The target is a SAM-dependent methyltransferase from Tissierellia: MISLRLNEICNLVDKNSIVADIGTDHGIIPMMLSKNCISKKIIATDISKNSLEKLEKKLILNDNITNIETRVSDGLDCLDEFEVDTIIISGMGGILIKEILERNLNIAKSANYLILSPNNSLDVLRKILYENNFFIEKEKDVFENQKYYQILKVKRGKDFYKNEYEYLYGKLLIKNKSENLKLFLENEIKKYESILEKINIESKDNERILELNGLIDEIRGILSEF

The starting binder is a nanobody, numbered sequentially along its chain: QVQLQESGGGLVQPGGSLRLSCAASGRAGSINNASWFRQAPGKEREFVATAIFSRRRTFYADSVQGRFTVSRDNAKNTVYLQMNSLKPEDTAVYYCAIDLEGDYGGDYGYWGQGTQVTVSS

In silico complex, binder last:
Amino acid sequence: MISLRLNEICNLVDKNSIVADIGTDHGIIPMMLSKNCISKKIIATDISKNSLEKLEKKLILNDNITNIETRVSDGLDCLDEFEVDTIIISGMGGILIKEILERNLNIAKSANYLILSPNNSLDVLRKILYENNFFIEKEKDVFENQKYYQILKVKRGKDFYKNEYEYLYGKLLIKNKSENLKLFLENEIKKYESILEKINIESKDNERILELNGLIDEIRGILSEF
Amino acid sequence: QVQLQESGGGLVQPGGSLRLSCAASGRAGSINNASWFRQAPGKEREFVATAIFSRRRTFYADSVQGRFTVSRDNAKNTVYLQMNSLKPEDTAVYYCAIDLEGDYGGDYGYWGQGTQVTVSS
């Protein structure tokens, strides 16, 4: 019944925190944080008034939930610096999350933690976090509804990356030998091999075949340490 | 189930342009990888382009490099092949193949029935 992805997001939230959930949609995360007595206060934001009205109706029906406030907002615009301890942004593409953070970097940096779960473009997101002196403290991944998701717990600090693939796959997920990441990488090899088969791999000097084999070799190198 | 519909083919003069579309329907999901192939009469099917969207890498056959561009629109579950500076040698039936994020089990991918491109004076 409860999403694995959303459950892992909530598990990363510190007890007694003041939380903003950005793009809350129907308010599932705020309701989970309140019902499980995790957060002291939750600010549920969405650009869609209609989505927030659905949450507001749920709150009326659950009069024992008193710590959720709704705000119509684009990204972080409705927050003040230091207003919240934790900012959650999930269910958006990595480029959109990057834009939200960049537009209000002072607000993003004022929180103790960011909890980020992009739908795509993980490398873009990790690069902007690195460039703006954010440090990824924890990484989690889940497989749900035929898709692999990653979840990042982020604080201010200096991070370090050795290889470009760490931005895409997550150096903590690699270090911890995540089973989900292993399965994801094995599947990516199968997809690349299928593409090569269709390209007619017999042309050894084809630059395109070399590039695809390079991607496969990179992933095999990562997997050899699992 | 996922169904592919290729479109945008037609008759064009040398030097002209066409944009082919490959629309996926039936299943919600992001297109993960896409390839374009073509087959001229009496010839084997040949590679045109592949996009690996998660890596932002696109590969083109030498014969189309610089003239063709692959792109996607995730909101429409559609991949495009923009073909510029078309030559008579580009005349073929064009096919797309895709896989979707979350497809596990080794099927690359879904294939359309093809769309005819004819470059002729």

All structures and binding effects described here are computed predictions, not measurements.

In the binder's CDR3, Tyr104 packs against Asn187 on a target helix. What happens on changing tyrosine 104 to valine?

Prediction: Binding is stronger, and this candidate replaces the starting design as the reference. Val104 only grazes Asn187. Binder Tyr108 gains a backbone hydrogen bond to target Ser194, while binder Phe59 leaves target Leu212. The smaller side chain may let CDR3 settle more comfortably.

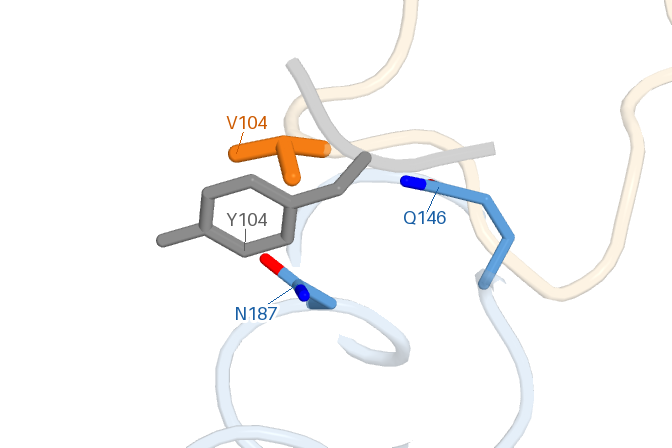
Tyrosine 104 to valine near target Gln146 and Asn187, with the old side chain gray, the new one orange and target residues blue. Dashes in these pictures mark polar contacts in a single prediction; the text counts only contacts that most of the models share.

Asn32 in CDR1 hydrogen-bonds to target Glu188, while Tyr108 in CDR3 has that bond to Ser194 and packs on target Ile195. What follows from asparagine 32 to aspartate with tyrosine 108 to phenylalanine?

Prediction: Binding is about the same, so the reference stays. Asp32 forms a salt bridge with target Lys191 but sits near the negative Glu188, effects that may cancel. Phe108 packs on target Ile195 and Lys198, and binder Glu101 loses a backbone hydrogen bond to Lys191.

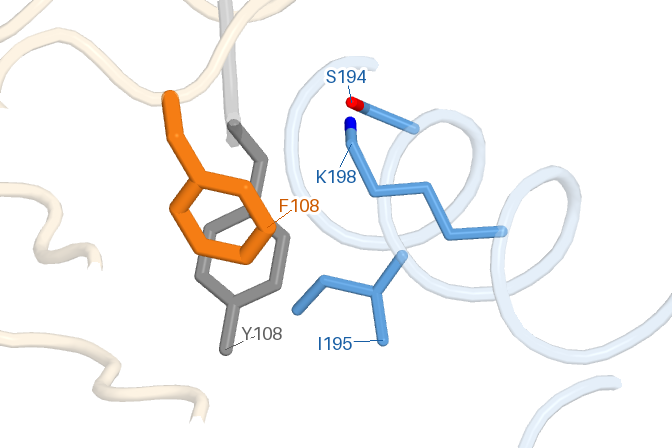
Tyrosine 108 to phenylalanine beside target Ser194, Ile195 and Lys198.

What about tyrosine 108 to phenylalanine alone, at the same contact with target Ser194 and Ile195?

Prediction: There is little change in binding, and Tyr108 is kept. Phe108 again packs on Ile195 and Lys198 without the Ser194 bond, suggesting that the hydroxyl adds little.

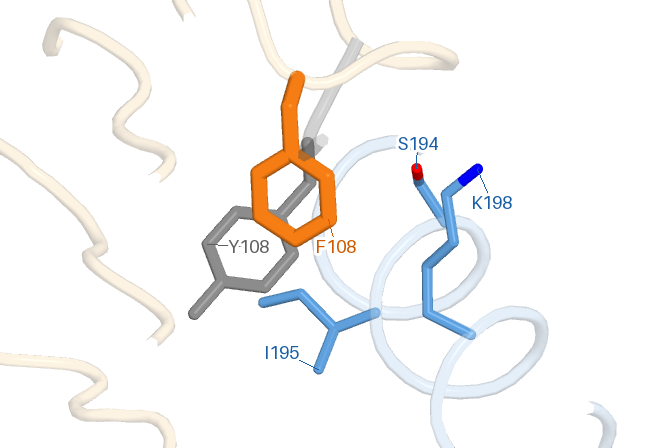
Tyrosine 108 to phenylalanine, with target Ser194, Ile195 and Lys198.

Gly106 in CDR3 makes a backbone hydrogen bond to target Ser194. How does glycine 106 to aspartate fare?

Prediction: Binding weakens, and the substitution is dropped. Asp106 has no lasting target contact, and binder Glu101 and Tyr108 lose their backbone bonds to Lys191 and Ser194. Glycine probably permits a loop shape that a side chain disturbs.

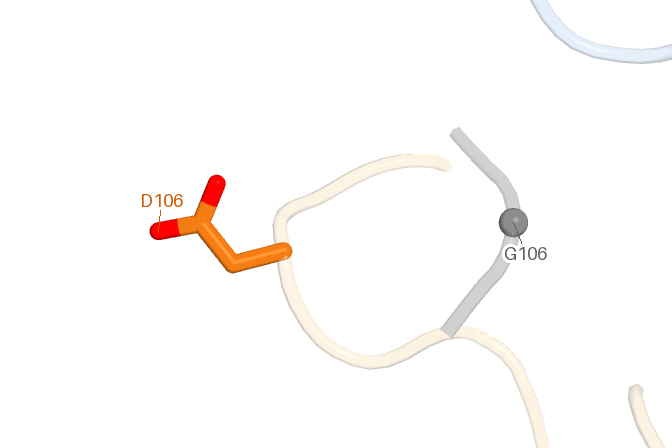
Glycine 106 to aspartate, with the old binder laid onto the new pose and no target residue close enough to draw.

Arg55 in CDR2 hydrogen-bonds to target Tyr169 and forms a salt bridge with target Glu218. What is the effect of arginine 55 to glycine?

Prediction: Binding is much weaker, with no reliable placement of the binder, so Arg55 stays. Its long, positively charged side chain probably anchors CDR2 through bonds that glycine cannot supply.

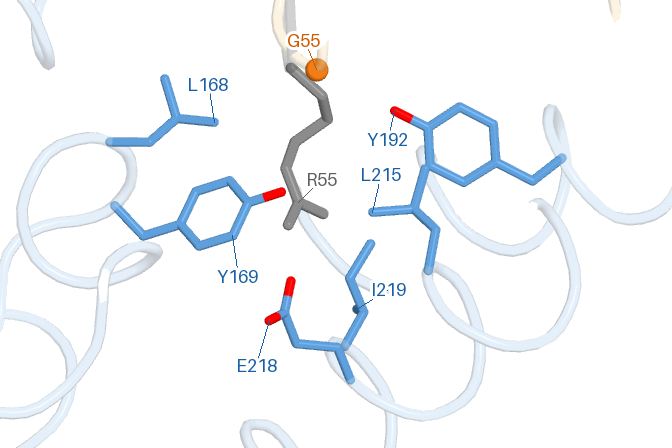
Arginine 55 to glycine near target Tyr169, Leu215 and Glu218.

Also in CDR2, Arg57 rests against Leu215 on a target helix. What does arginine 57 to phenylalanine do?

Prediction: This candidate binds more strongly and becomes the reference. The pose shifts, and Phe57 packs on target Ile199, Arg208, Glu211 and Leu212. Binder Ile52, Arg55 and Phe59 gain packing on Ile195, Leu215 and Ile199, respectively, though some contacts go, including binder Tyr60's backbone bond to Arg208. The ring likely suits a patch formed by aliphatic residues and the carbon stems of charged ones.

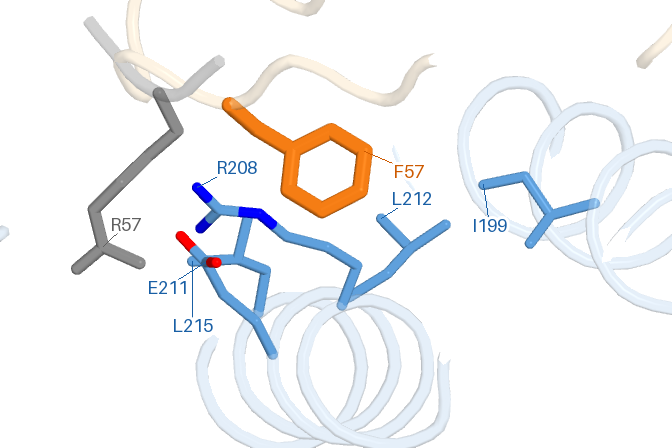
Arginine 57 to phenylalanine among target Ile199, Arg208, Glu211, Leu212 and Leu215.

Phe57 now fills that patch, while Gly105 in CDR3 brushes target Lys190 and Lys191. What comes of phenylalanine 57 to glycine with glycine 105 to valine?

Prediction: A much weaker binder results, with no dependable pose, and the reference stands. Removing the ring could empty the patch, and valine could strain CDR3, but their effects cannot be separated.

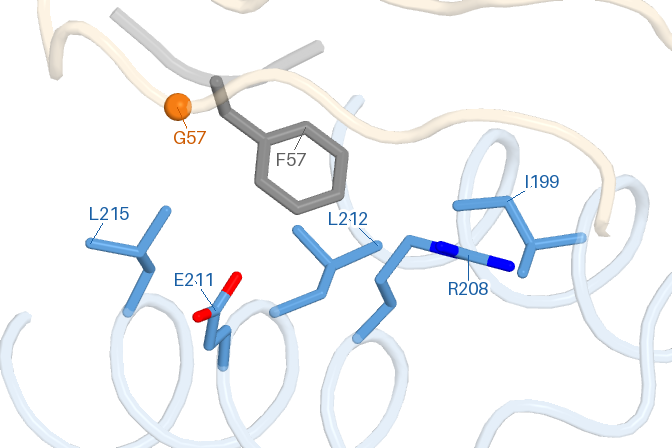
Phenylalanine 57 to glycine near target Ile199, Arg208, Glu211 and Leu212.

In CDR2, Ile52 packs on target Tyr192 and Ile195, and Arg55 engages target Tyr169, Leu215 and Glu218. How do isoleucine 52 to tyrosine and arginine 55 to lysine fare together?

Prediction: Binding is far weaker, no convincing complex emerges, and neither is kept. Tyrosine may crowd the helix, while lysine preserves the charge but may not reproduce arginine's hydrogen bonds. Either could be responsible.

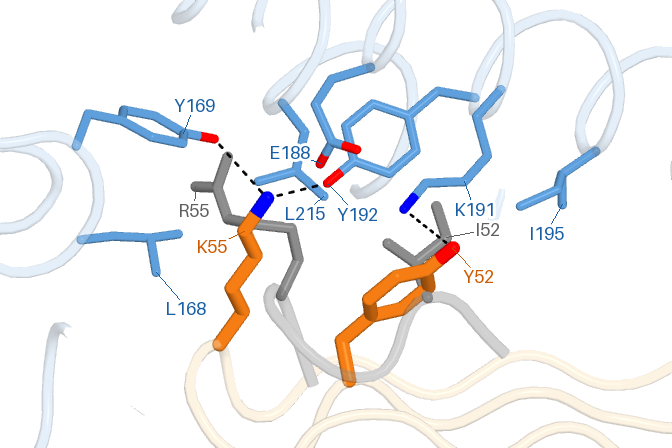
Arginine 55 to lysine and isoleucine 52 to tyrosine near target Tyr169, Tyr192, Ile195 and Leu215.

Phe59 in CDR2 packs on target Ile199, Ser203, Asp205 and Arg208, and Asp99 in CDR3 lies against target Lys191. What about phenylalanine 59 to glutamine with aspartate 99 to tyrosine?

Prediction: The pair makes binding much weaker and is discarded. Without a trustworthy pose the cause is uncertain, though polar glutamine may be a poor partner for Ile199.

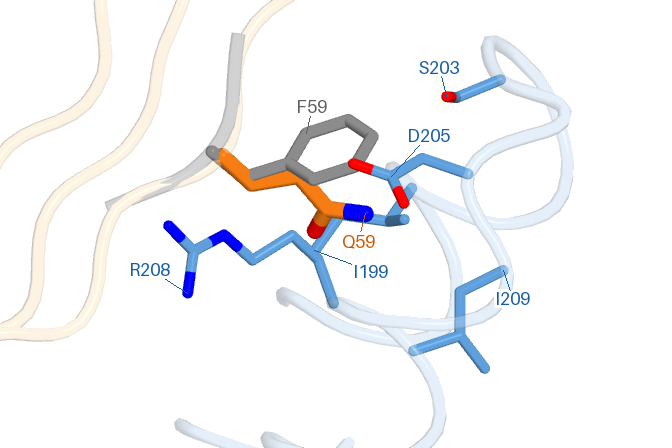
Phenylalanine 59 to glutamine, laid onto the earlier pose, near target Ile199, Ser203, Asp205 and Arg208.

Thr50 in CDR2 and Tyr108 in CDR3 now graze target Ile195, Ile52 packs on Tyr192 and Ile195, and Asp107 in CDR3 skims target Ser194 and Lys198. What follows from threonine 50 to arginine, isoleucine 52 to alanine, aspartate 107 to serine and tyrosine 108 to tryptophan?

Prediction: Again binding is far weaker and the pose unresolved, leaving the reference in place. A bulky charge and lost packing beside nonpolar Ile195 are plausible causes, but no substitution is isolated.

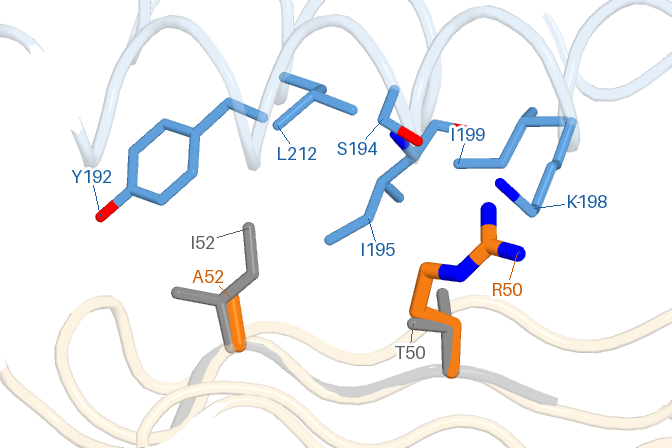
Threonine 50 to arginine and isoleucine 52 to alanine, laid onto the earlier pose, near target Tyr192, Ile195 and Ile199.

Gly102 in CDR3 shares a backbone-to-backbone hydrogen bond with Gln146 in a target loop. What happens with glycine 102 to lysine?

Prediction: Weaker binding leaves Gly102 in place. Lys102 packs on target Phe143 and Gln146 and hydrogen-bonds to the Gln146 backbone, while binder Glu101 regains its bond to Lys191. These gains do not explain the result; losing glycine's flexibility or the backbone pairing might.

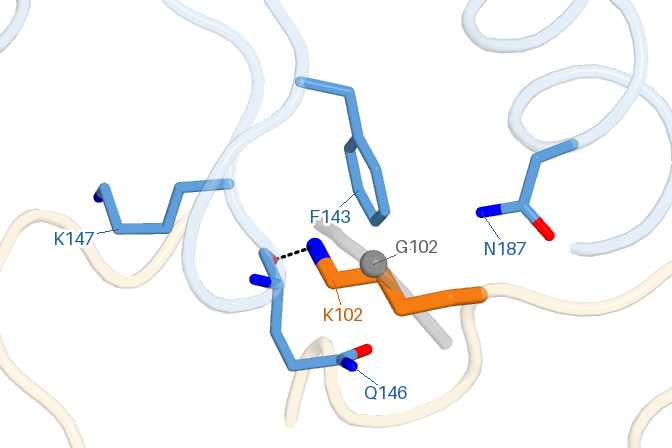
Glycine 102 to lysine beside target Phe143, Gln146 and Lys147.

In CDR2, Ile52 packs on target Tyr192 and Ile195, Ser54 on target Leu168, and Phe57 on the Leu212 patch; Gly106 in CDR3 bonds to Ser194. What results from isoleucine 52 to valine, serine 54 to aspartate, phenylalanine 57 to threonine and glycine 106 to alanine?

Prediction: The candidate binds more weakly and is set aside. Val52 no longer reaches Ile195, Asp54 sits near the like charge of target Glu188, and Thr57 and Ala106 make no stable contact. Any of these could contribute.

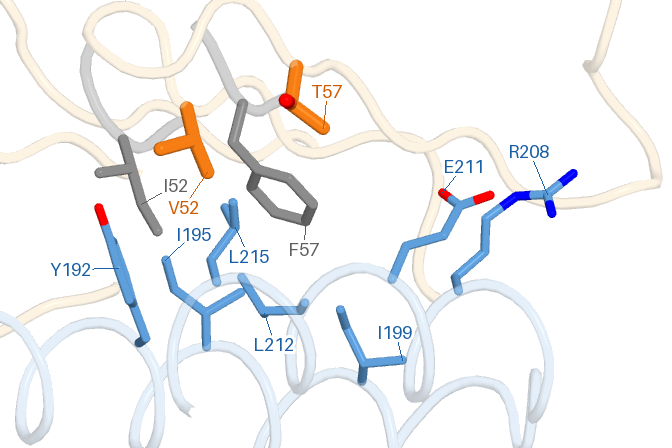
Phenylalanine 57 to threonine and isoleucine 52 to valine near target Tyr192, Ile195, Arg208 and Leu212.

Asn33 in CDR1 lightly touches target Glu188, Lys191 and Tyr192, and Asp99 packs on Lys191. How do asparagine 33 to threonine and aspartate 99 to tryptophan compare?

Prediction: Binding is essentially unchanged, as is the reference. Thr33 grazes target Ile195, and Trp99 packs on Lys191 and Ile195. Position 99 apparently has room for a large ring, without a net benefit in this pairing.

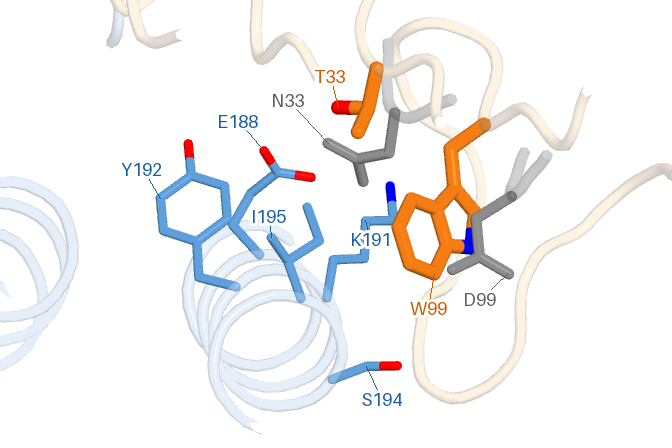
Aspartate 99 to tryptophan and asparagine 33 to threonine near target Glu188, Lys191, Tyr192 and Ile195.

Asn33 has those same light contacts, and Asp103 in CDR3 just reaches target Asn187 and Lys191. What about asparagine 33 to isoleucine with aspartate 103 to histidine?

Prediction: Binding is stronger, and both enter the reference. Ile33 packs on Lys191 and Ile195. His103 packs on Lys147 in a target strand and makes backbone hydrogen bonds to Asn187 and Lys191. Binder Glu101 and Val104 gain bonds to the backbones of target Ser121 and Gln146. Nonpolar packing and a better-seated CDR3 may both help.

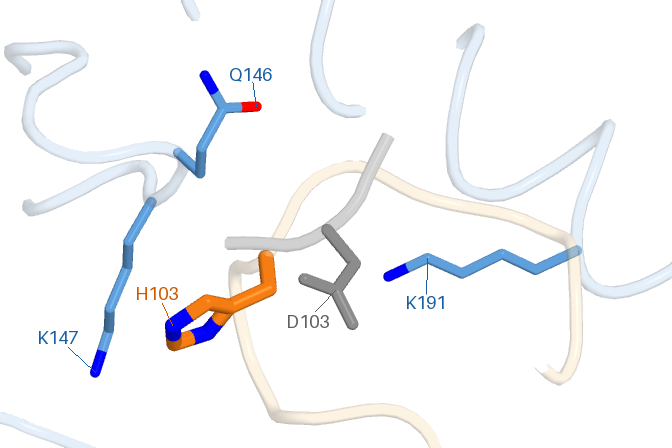
Aspartate 103 to histidine, with the old binder laid onto the new pose, near target Gln146, Lys147 and Lys191.

Asn32 now barely meets target Glu188, Ser54 grazes Tyr192, Phe59 packs on target Ile199, Arg208 and Ile209, and Gly109 in CDR3 has no regular partner. What follows from asparagine 32 to aspartate, serine 54 to threonine, phenylalanine 59 to methionine and glycine 109 to alanine?

Prediction: Stronger binding makes this the reference. Met59 keeps the same partners, Thr54 has only light contacts, Ala109 has no steady ones, and Asp32 lies near negative Glu188. The gain may arise indirectly: binder Ile33 and Thr50 now pack on Tyr192 and Ile195, respectively, and binder Leu100 adds a backbone bond to Lys191. No single substitution can be credited.

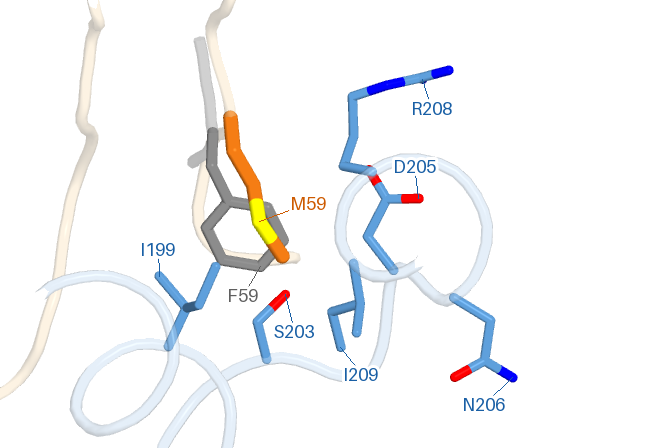
Phenylalanine 59 to methionine beside target Ile199, Arg208 and Ile209.

Thr50 packs on target Ile195, Ile52 on Tyr192 and Ile195, Phe57 on Arg208, Glu211 and Leu212, and His103 on Lys147. What is the effect of threonine 50 to serine, isoleucine 52 to valine, phenylalanine 57 to isoleucine and histidine 103 to arginine?

Prediction: Binding turns out weaker, and none is kept. Ile57 and Arg103 retain their predecessors' contacts, with Arg103 adding a bond to the target Asn145 backbone. Ser50 and Val52, each one carbon smaller, pull back from Ile195, which may explain the loss.

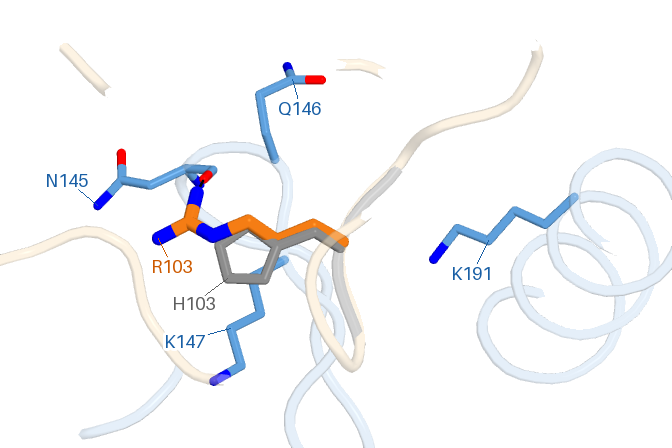
Histidine 103 to arginine near target Asn145, Gln146, Lys147 and Lys191.

Ser30 in CDR1 hydrogen-bonds to target Asn120, Ile33 packs on Lys191, Tyr192 and Ile195, Asp99 rests on Lys191, and Gly106 skims Lys191 and Ser194. What comes of serine 30 to glutamate, isoleucine 33 to valine, aspartate 99 to glutamate and glycine 106 to phenylalanine?

Prediction: The combination weakens binding, so the reference holds. Glu30 and Glu99 keep their partners, but Val33 loses Tyr192 and Phe106 finds no steady contact. Binder Leu100 and His103 lose their backbone bonds to Lys191, consistent with a disturbed CDR3, though the cause is not isolated.

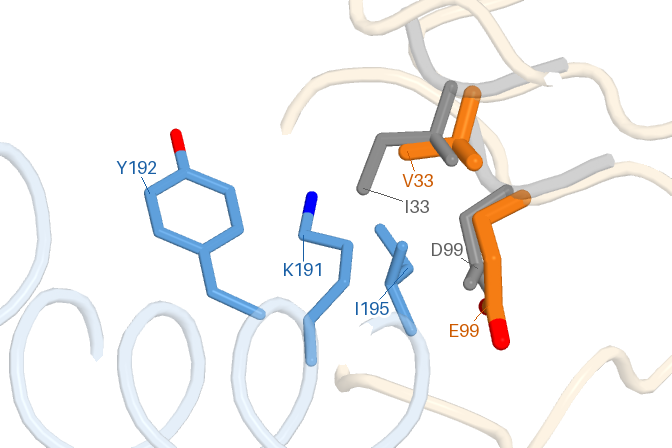
Isoleucine 33 to valine and aspartate 99 to glutamate beside target Lys191, Tyr192 and Ile195.

The best design overall carries Asp32, Ile33, Thr54, Phe57, Met59, His103, Val104 and Ala109. Its modelled interface is confident, and its predicted binding is much stronger than the starting design's.

Its sequence is: QVQLQESGGGLVQPGGSLRLSCAASGRAGSIDIASWFRQAPGKEREFVATAIFTRRFTMYADSVQGRFTVSRDNAKNTVYLQMNSLKPEDTAVYYCAIDLEGHVGGDYAYWGQGTQVTVSS

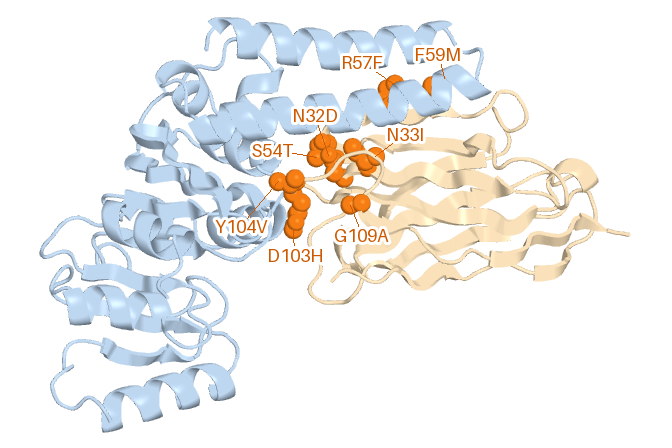
The final complex, with the target pale blue, the binder pale orange and side chains that differ from the start as orange spheres.

The predictions favor a binder that covers the target's helical surface at Tyr192, Ile195, Ile199 and Leu212 with well-fitted, largely nonpolar side chains: isoleucine at binder positions 33 and 52, threonine at 50, phenylalanine at 57, and methionine or phenylalanine at 59. They also favor arginine at 55, facing target Tyr169 and Glu218. In CDR3, they favor valine over tyrosine at 104, either tyrosine or phenylalanine at 108, and a loop whose backbone can bond to target Gln146, Asn187, Lys191 and Ser194, as it does with histidine at 103. They argue against replacing Arg55 or the glycines at 102 and 106 and, on evidence from combined substitutions only, against shrinking the side chains at 52 and 57 or putting a bulky charge beside Ile195.